Residue replacements in a minibinder against RecX

The target is the regulatory protein RecX from the Terrabacteria group.

Target sequence: MEPGRPRRRATRRQKELRSSSDPGPGAYDVGLRLLAIRPHSTAELRRKLARRGLAADDVQAALARLRERGYLDDAAYARALVRRRAESRGARAIGAELFAKGIGREVAGVALAGLDREAELEAAERLVRRFGRGLAGNELLQSVGPKLLRRGFAPHLVREACRRATASQP

Starting minibinder sequence: MTEKEFAKIAWKVVEKFGPAADDFINKYPDPKIYKKLSKEDVKKILVEFFKKQGLSQEEAEKLAKEIMSS

Computed backbone of the complex, before any changes:
Amino acid sequence: MEPGRPRRRATRRQKELRSSSDPGPGAYDVGLRLLAIRPHSTAELRRKLARRGLAADDVQAALARLRERGYLDDAAYARALVRRRAESRGARAIGAELFAKGIGREVAGVALAGLDREAELEAAERLVRRFGRGLAGNELLQSVGPKLLRRGFAPHLVREACRRATASQP
Amino acid sequence: MTEKEFAKIAWKVVEKFGPAADDFINKYPDPKIYKKLSKEDVKKILVEFFKKQGLSQEEAEKLAKEIMSS
């Protein structure tokens, strides 16, 4: 039960006190507004809330509450990122992006374990066909290898994608 | 050093060392690190990897120069 503080509303003086002594919207409400615009990782949202001068304890409490209510979920964020990148990136590059977003090793590992290995191979194969048009054998590998490595595909996937692209164009 | 330049170097390492290079690829080339690495930094990284593969310091430096010059 809250003590009987005088909270008399709707005055000019009350607004002035809000702007000088009242911190304005709490960390939870600010976090909700940011999440309504787009998904955030915990680390990303923590940085944004801290930049607004909100106290560290208030930020931690807000993040915990947002997590409890289901509005902030690093595991769901990580899974969505994996899905969005899987068409054009391999697991290593997706993992690097997850770490750049502040997703911890354990959460990132679980999300990456859900990456469909056949879908990753299909993405690699599409890139091989795009980048290696008219090439075959070792010449194909030399041309597309660097390009697929840069996109985070493991060397064994590059080789398998090249074999599949070649086999489908006998 | 650009991501494209590093990727070409990395693929040459994969070609030369096969599966042994998977550890190199998995451990080192973080895409966001590429932009911060000088050519000298990359040479040092290659030399350390080649020494782990059994090359002498002198052999590792020669191979790193060959890989980076192409």

Every structure and binding outcome described here comes from computation, and none has been measured in an experiment.

Design 1. Two replacements in the binder's first helix, Ala7→Leu and Ala10→Ser, give a design that is predicted to bind worse than the starting sequence, our initial baseline. Ala7 rests against target Pro146, whereas the longer leucine reaches target Leu149 and Arg150 instead. Ser10 gives up alanine's faint contact with target Leu149, and binder Asp22 gains a salt bridge to target Arg159. This comparison cannot tell us which replacement is responsible, and neither is kept.

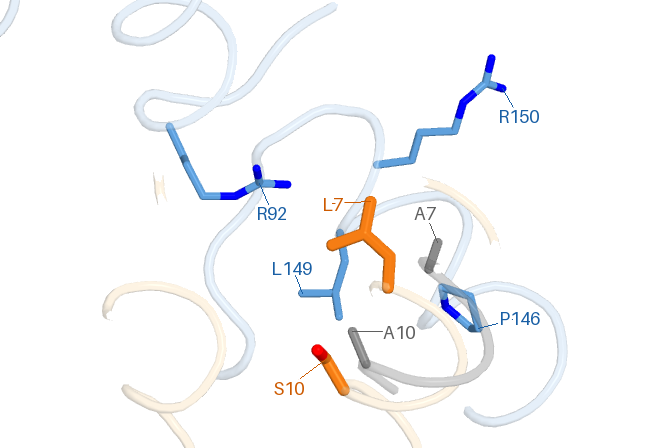
Ala7→Leu and Ala10→Ser near target Arg92, Pro146, Leu149 and Arg150, with old side chains gray, new ones orange and target residues blue. Throughout, dashed lines are the polar contacts of just the one model drawn; the text follows the consensus of the predictions, so the two can differ.

Design 2. Lys8→Ile, also in the first helix, leaves predicted binding about the same. Both side chains lie against target Pro146, which suggests that a branched hydrocarbon can stand in for the nonpolar stem of lysine. Binder Ile25 shifts from target Arg92 to Pro155, and binder Asp22 pairs with target Arg159, without net benefit. The baseline keeps Lys8.

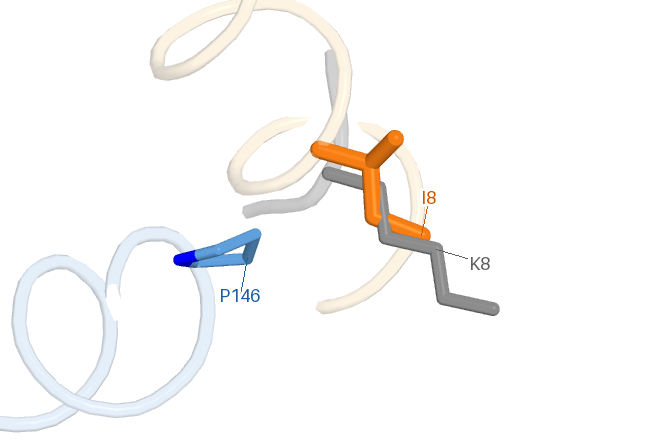
Lys8→Ile beside target Pro146.

Design 3. Ala10→Ser on its own performs much like the baseline in silico. Alanine and serine both just graze target Leu149, so the added hydroxyl seems to matter little. We can infer that the loss in design 1 involves Leu7, either alone or together with Ser10. Ala10 stays.

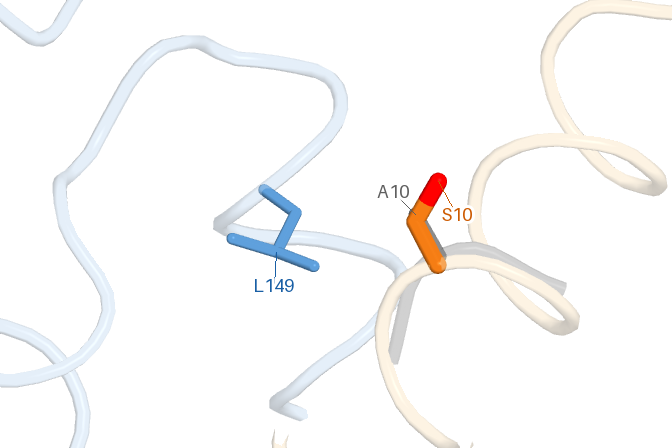
Ala10→Ser beside target Leu149.

Design 4. With Val14→Trp in the first helix, the modelled interface deteriorates sharply. Valine sits against target Pro155, but the tryptophan variant cannot be placed reliably on the target, so there are no new contacts to read. An indole ring may simply be too bulky for this site. The baseline is unchanged.

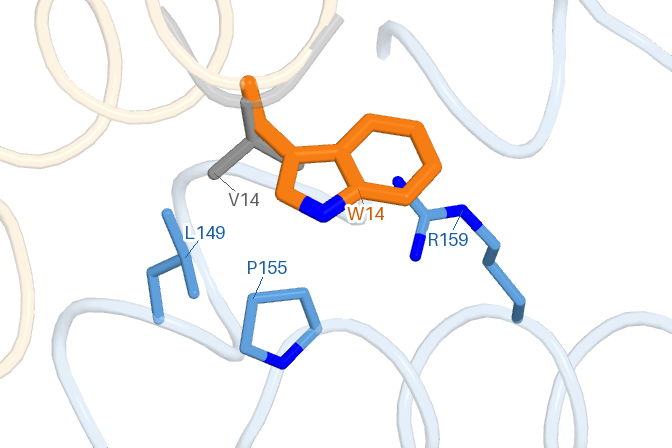
Val14→Trp superimposed on the earlier pose, with target Leu149, Pro155 and Arg159.

Design 5. Ala7→Leu combined with Val14→Ala is computed to be strongly unfavorable. In the baseline, these first-helix positions meet target Pro146 and Pro155 respectively, while the variant has no dependable binding geometry. Trimming valine to alanine could remove useful contact, but its effect cannot be separated from that of the leucine. Both are discarded.

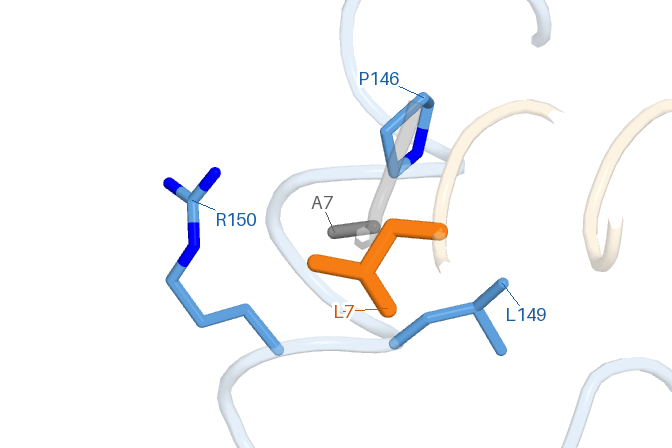
Ala7→Leu with target Pro146, Leu149 and Arg150.

Design 6. In the binder's second helix, Asp22→Met and Pro29→Gln together underperform by a wide margin in silico. Asp22 only brushes target Pro155, as Pro29 does target Arg92, and the variant's placement is uncertain. The pair removes a negative charge and a backbone constraint, either of which might matter, but such light contacts do not explain the size of the loss. Neither replacement is retained.

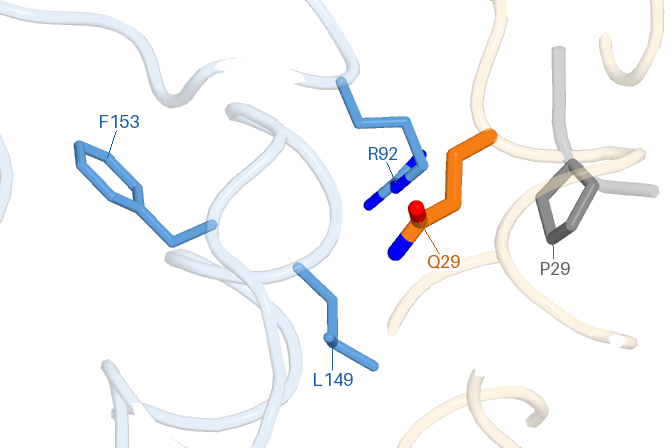
Pro29→Gln superimposed on the earlier pose, with target Arg92, Leu149 and Phe153.

Design 7. The design with Asp22→Thr alone is predicted to bind far worse, and the baseline stands. Again no trustworthy complex emerges. Although Asp22 only skims target Pro155 in the baseline, it pairs with target Arg159 in designs 1 and 2. A carboxylate near that arginine may therefore be valuable, and neither threonine nor methionine supplies one.

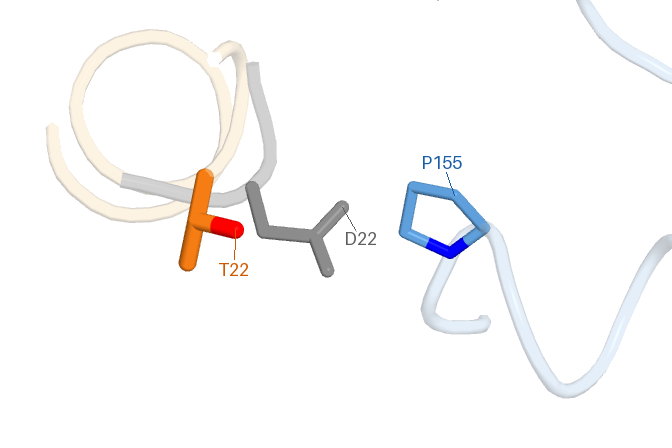
Asp22→Thr superimposed on the earlier pose, with target Pro155.

Design 8. Tyr34→Trp, in the binder's third helix, improves the modelled interface. Tyrosine has only marginal contact with target Arg92, whereas tryptophan lies against target Arg150. A broad aromatic face suits an arginine side chain, which may explain the gain. Binder Pro29 also settles against target Arg92, while binder Glu15 loses its hydrogen bond to target Gln142. This design becomes the baseline.

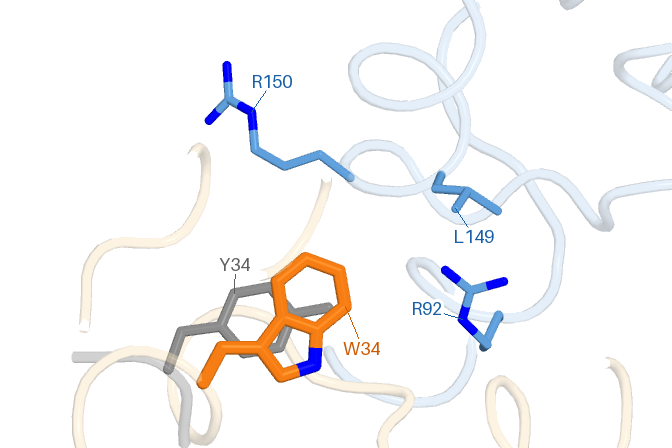
Tyr34→Trp with target Arg92, Leu149 and Arg150.

Design 9. Lys8→Leu together with Pro29→Glu is computed to be highly unfavorable. In the baseline, Lys8 contacts target Pro146 and Pro29 contacts target Arg92, but the variant finds no convincing docked arrangement. Glutamate near an arginine looks attractive on paper, yet proximity does not guarantee a salt bridge. Either replacement could be at fault, and both are dropped.

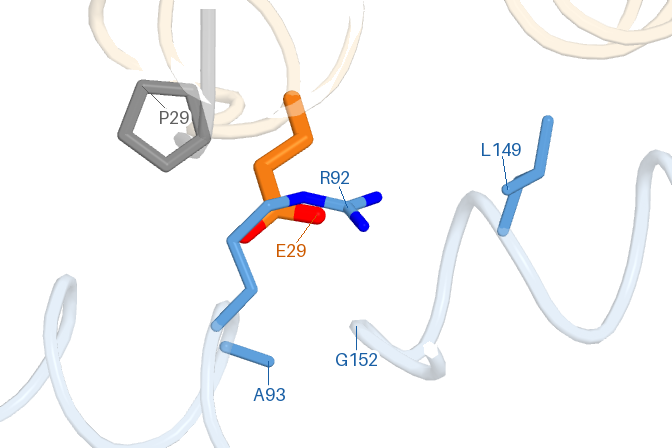
Pro29→Glu superimposed on the earlier pose, with target Arg92, Ala93, Leu149 and Gly152.

Design 10. Val14→Ser underperforms the baseline severely in silico. Serine still meets target Pro155, though it offers less nonpolar surface than valine. Binder Glu15 regains its hydrogen bond to target Gln142, but packing is lost between binder Asp22 and target Pro155, and between binder Trp34 and target Arg150. These wider changes may account for the cost. Val14 stays.

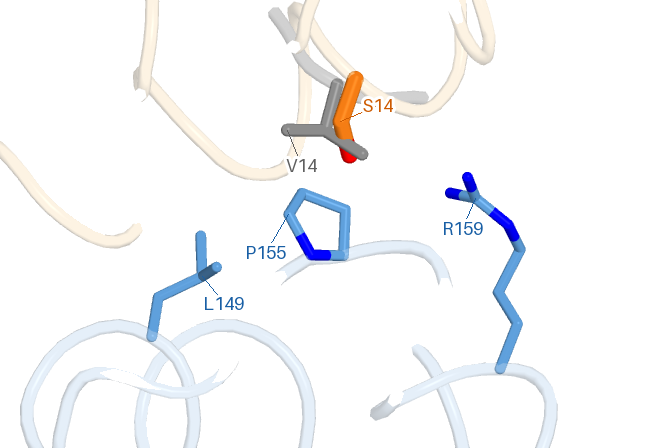
Val14→Ser with target Leu149, Pro155 and Arg159.

Design 11. With Asp23→Ala and Pro29→Ile in the second helix, the design is predicted to bind better. Position 23 makes no consistent target contact in either form, and isoleucine, like proline, leans on target Arg92. Binder Ile25, Asp30 and Trp34 actually lose their packing against target Leu149, Ala96 and Arg150 respectively, so the contacts do not explain the gain. Both new residues generally suit a helix better than the old ones, which might help. The pair enters the baseline, with neither credited alone.

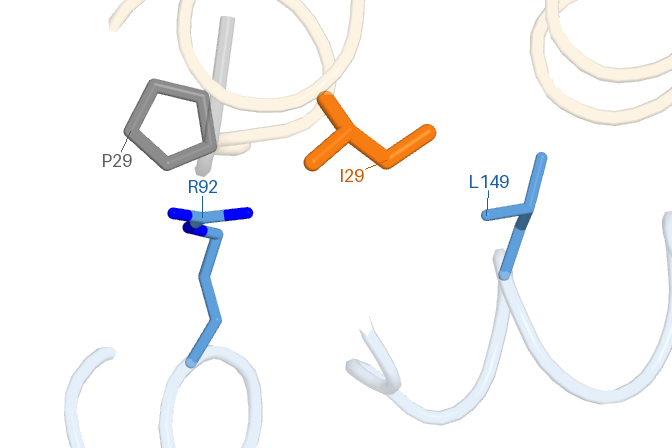
Pro29→Ile with target Arg92 and Leu149, the old binder superimposed on the new pose.

Design 12. When Val14→Ser is made in this updated baseline, the modelled interface deteriorates greatly. Valine's packing against target Pro155 gives way to a hydrogen bond from serine to target Arg159. Polar groups must shed water in order to pair, and in this setting the new bond apparently does not repay the lost packing. The replacement is not kept.

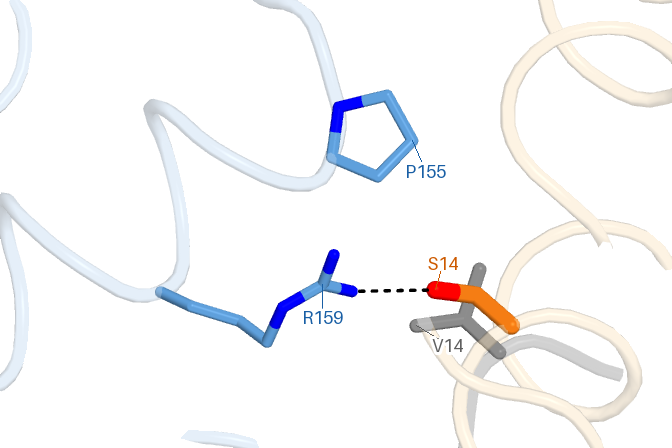
Val14→Ser with target Pro155 and Arg159.

Design 13. Pro19→Ala, early in the second helix, is computed to be unfavorable. Both residues make only glancing contact with target Arg159, so the contacts offer no explanation. Proline often fits well at the start of a helix, and its rigidity may help position this one. The baseline retains Pro19.

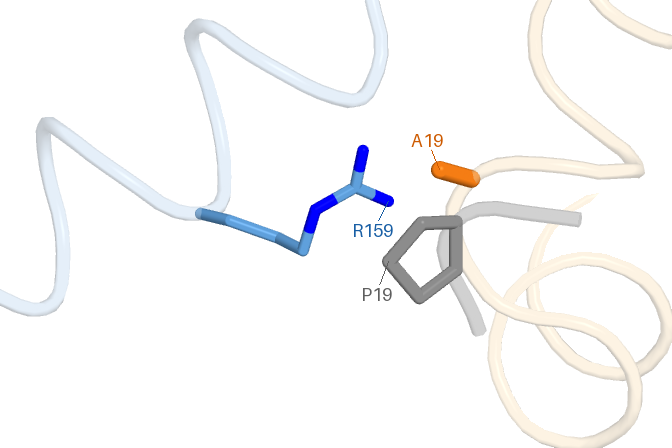
Pro19→Ala beside target Arg159.

Design 14. Asn26→Gln in the second helix and Asp30→Lys in the following loop yield a design predicted to bind much worse. The longer glutamine makes fuller contact with target Ala154 and Pro155, while position 30 remains at the fringe of target Arg92. Placing a positive charge near that arginine could be costly, but the two effects are not separated here. Neither replacement goes forward.

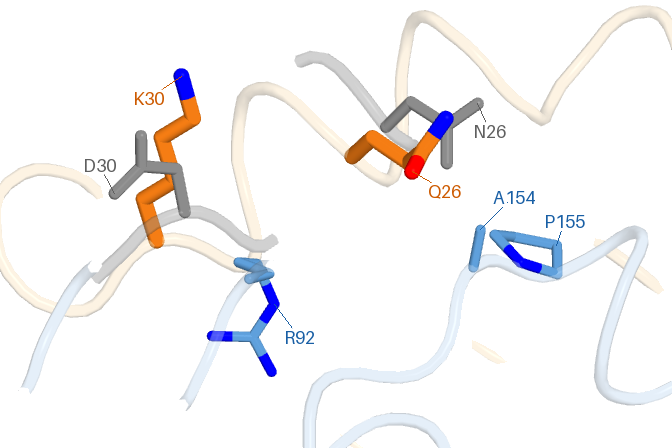
Asn26→Gln and Asp30→Lys with target Arg92, Ala154 and Pro155.

Design 15. Asp30→Gln by itself underperforms heavily in silico. Old and new side chains alike scarcely reach target Arg92, so direct contact does not account for the result. This design and the previous one both remove the aspartate, which may attract the arginine from a distance or help shape the binder's loop. Asp30 stays.

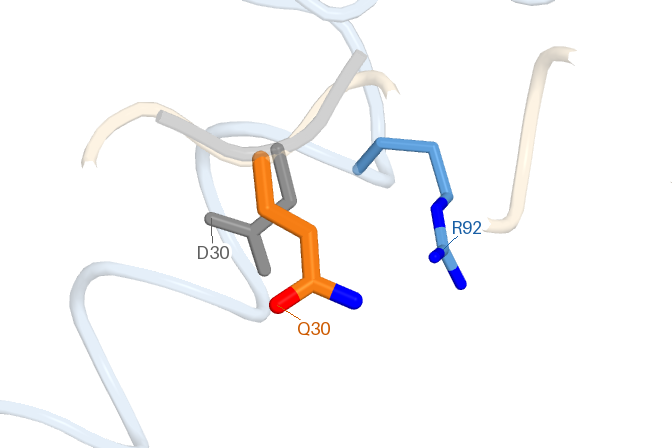
Asp30→Gln with target Arg92, the old binder superimposed on the new pose.

Design 16. The first-helix pair Ala7→Leu and Glu15→Leu is computed to be favorable. Leu7 keeps alanine's partners, target Pro146 and Arg150, while Leu15 has less contact with target Gln142 than glutamate does. Binder Pro19 and Ile29 gain packing against target Arg159 and Leu149 respectively, whereas binder Lys4 and Trp11 lose it against target Arg150 and Leu141. Extra nonpolar surface may help, but Leu7 also appears in two designs that underperform, so it cannot take the credit by itself. Both leucines join the baseline.

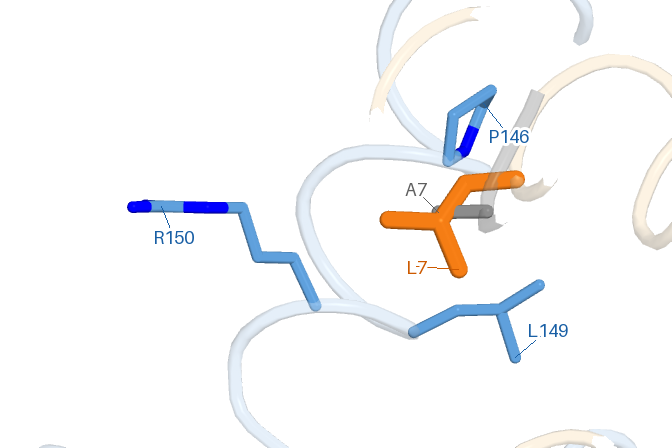
Ala7→Leu with target Pro146, Leu149 and Arg150.

Design 17. Leu7→Tyr makes no appreciable difference to predicted binding. The ring retains contact with target Pro146 and Arg150 and adds target Leu149. There seems to be room for an aromatic side chain here, but touching another residue brings no computed advantage. The baseline keeps Leu7.

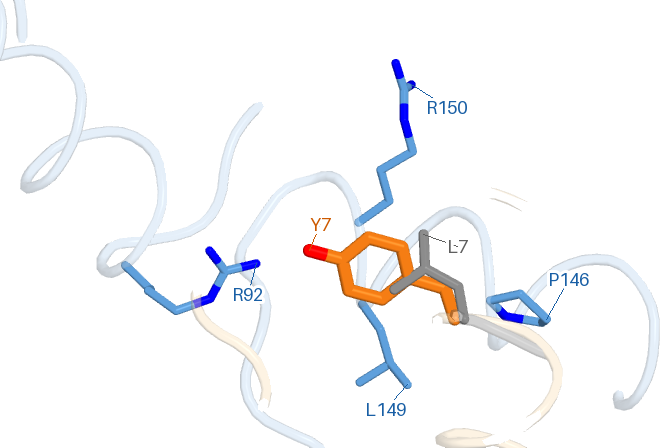
Leu7→Tyr with target Arg92, Pro146, Leu149 and Arg150.

Design 18. Val14→Ser, now alongside binder Leu7 and Leu15, outperforms the baseline in silico and is kept. Valine's packing against target Pro155 and Arg159 is exchanged for a hydrogen bond to that arginine. Binder Trp11 gains contact with target Cys162, while binder Pro19 and Ile29 lose the packing they acquire in design 16. The same hydrogen bond forms in design 12, so it cannot be the whole explanation. The two backgrounds differ only at positions 7 and 15, suggesting that one or both leucines change how the helix sits and make a smaller residue useful.

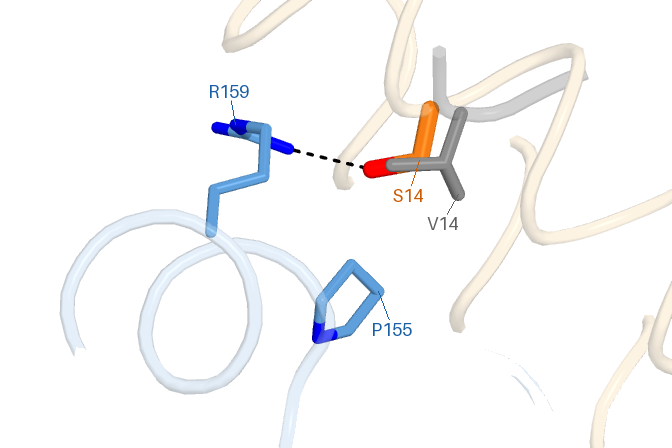
Val14→Ser with target Pro155 and Arg159.

Design 18 is the best overall and is predicted to bind far better than the starting sequence, with a confidently modelled interface. It carries Ala7→Leu, Val14→Ser, Glu15→Leu, Asp23→Ala, Pro29→Ile and Tyr34→Trp.

Final sequence: MTEKEFLKIAWKVSLKFGPAADAFINKYIDPKIWKKLSKEDVKKILVEFFKKQGLSQEEAEKLAKEIMSS

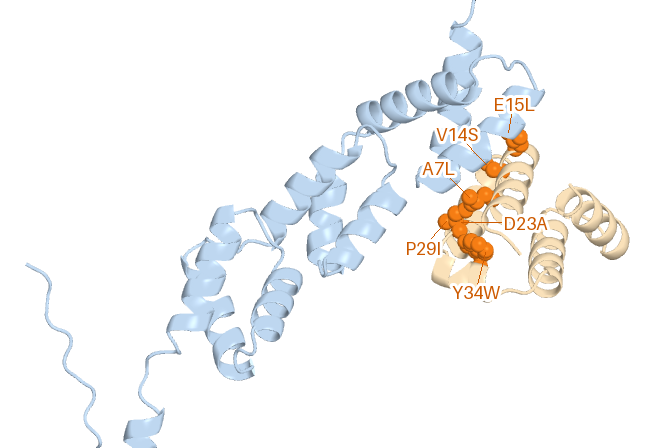
The whole final complex, with the target pale blue, the binder pale orange and side chains that differ from the start as orange spheres.

Against RecX, the predictions favor a first helix that covers the target surface around Pro146 and Leu149. Binder Trp11 is central, donating a hydrogen bond to the backbone of target Leu141 and lying against target Gly145, Pro146, Leu149, Val158, Arg159 and Cys162. A large aromatic appears well suited there, although no alternative is tested. Binder Glu3 and Leu7 meet target Arg150, and binder Leu7 and Lys8 meet target Pro146. Leucine and tyrosine serve about equally at position 7, as do lysine and isoleucine at position 8.

The predictions also favor polar partners for target Arg159: a salt bridge from binder Asp22 and a hydrogen bond from binder Ser14. Serine is favored only in the background containing Leu7 and Leu15, and valine is much preferred in the others tried. In the binder's second helix, the nonpolar Ile25 and Ile29 cover target Pro155 and Arg92 respectively. Tryptophan is favored over tyrosine at binder position 34, though its contact with target Arg150 does not persist.

The binder changes to avoid, by these predictions, are tryptophan at position 14 and the removal of Pro19, Asp22 or Asp30. Those three residues make only slight contact in the baselines where they are replaced, so a light contact does not mean that a position is free to change.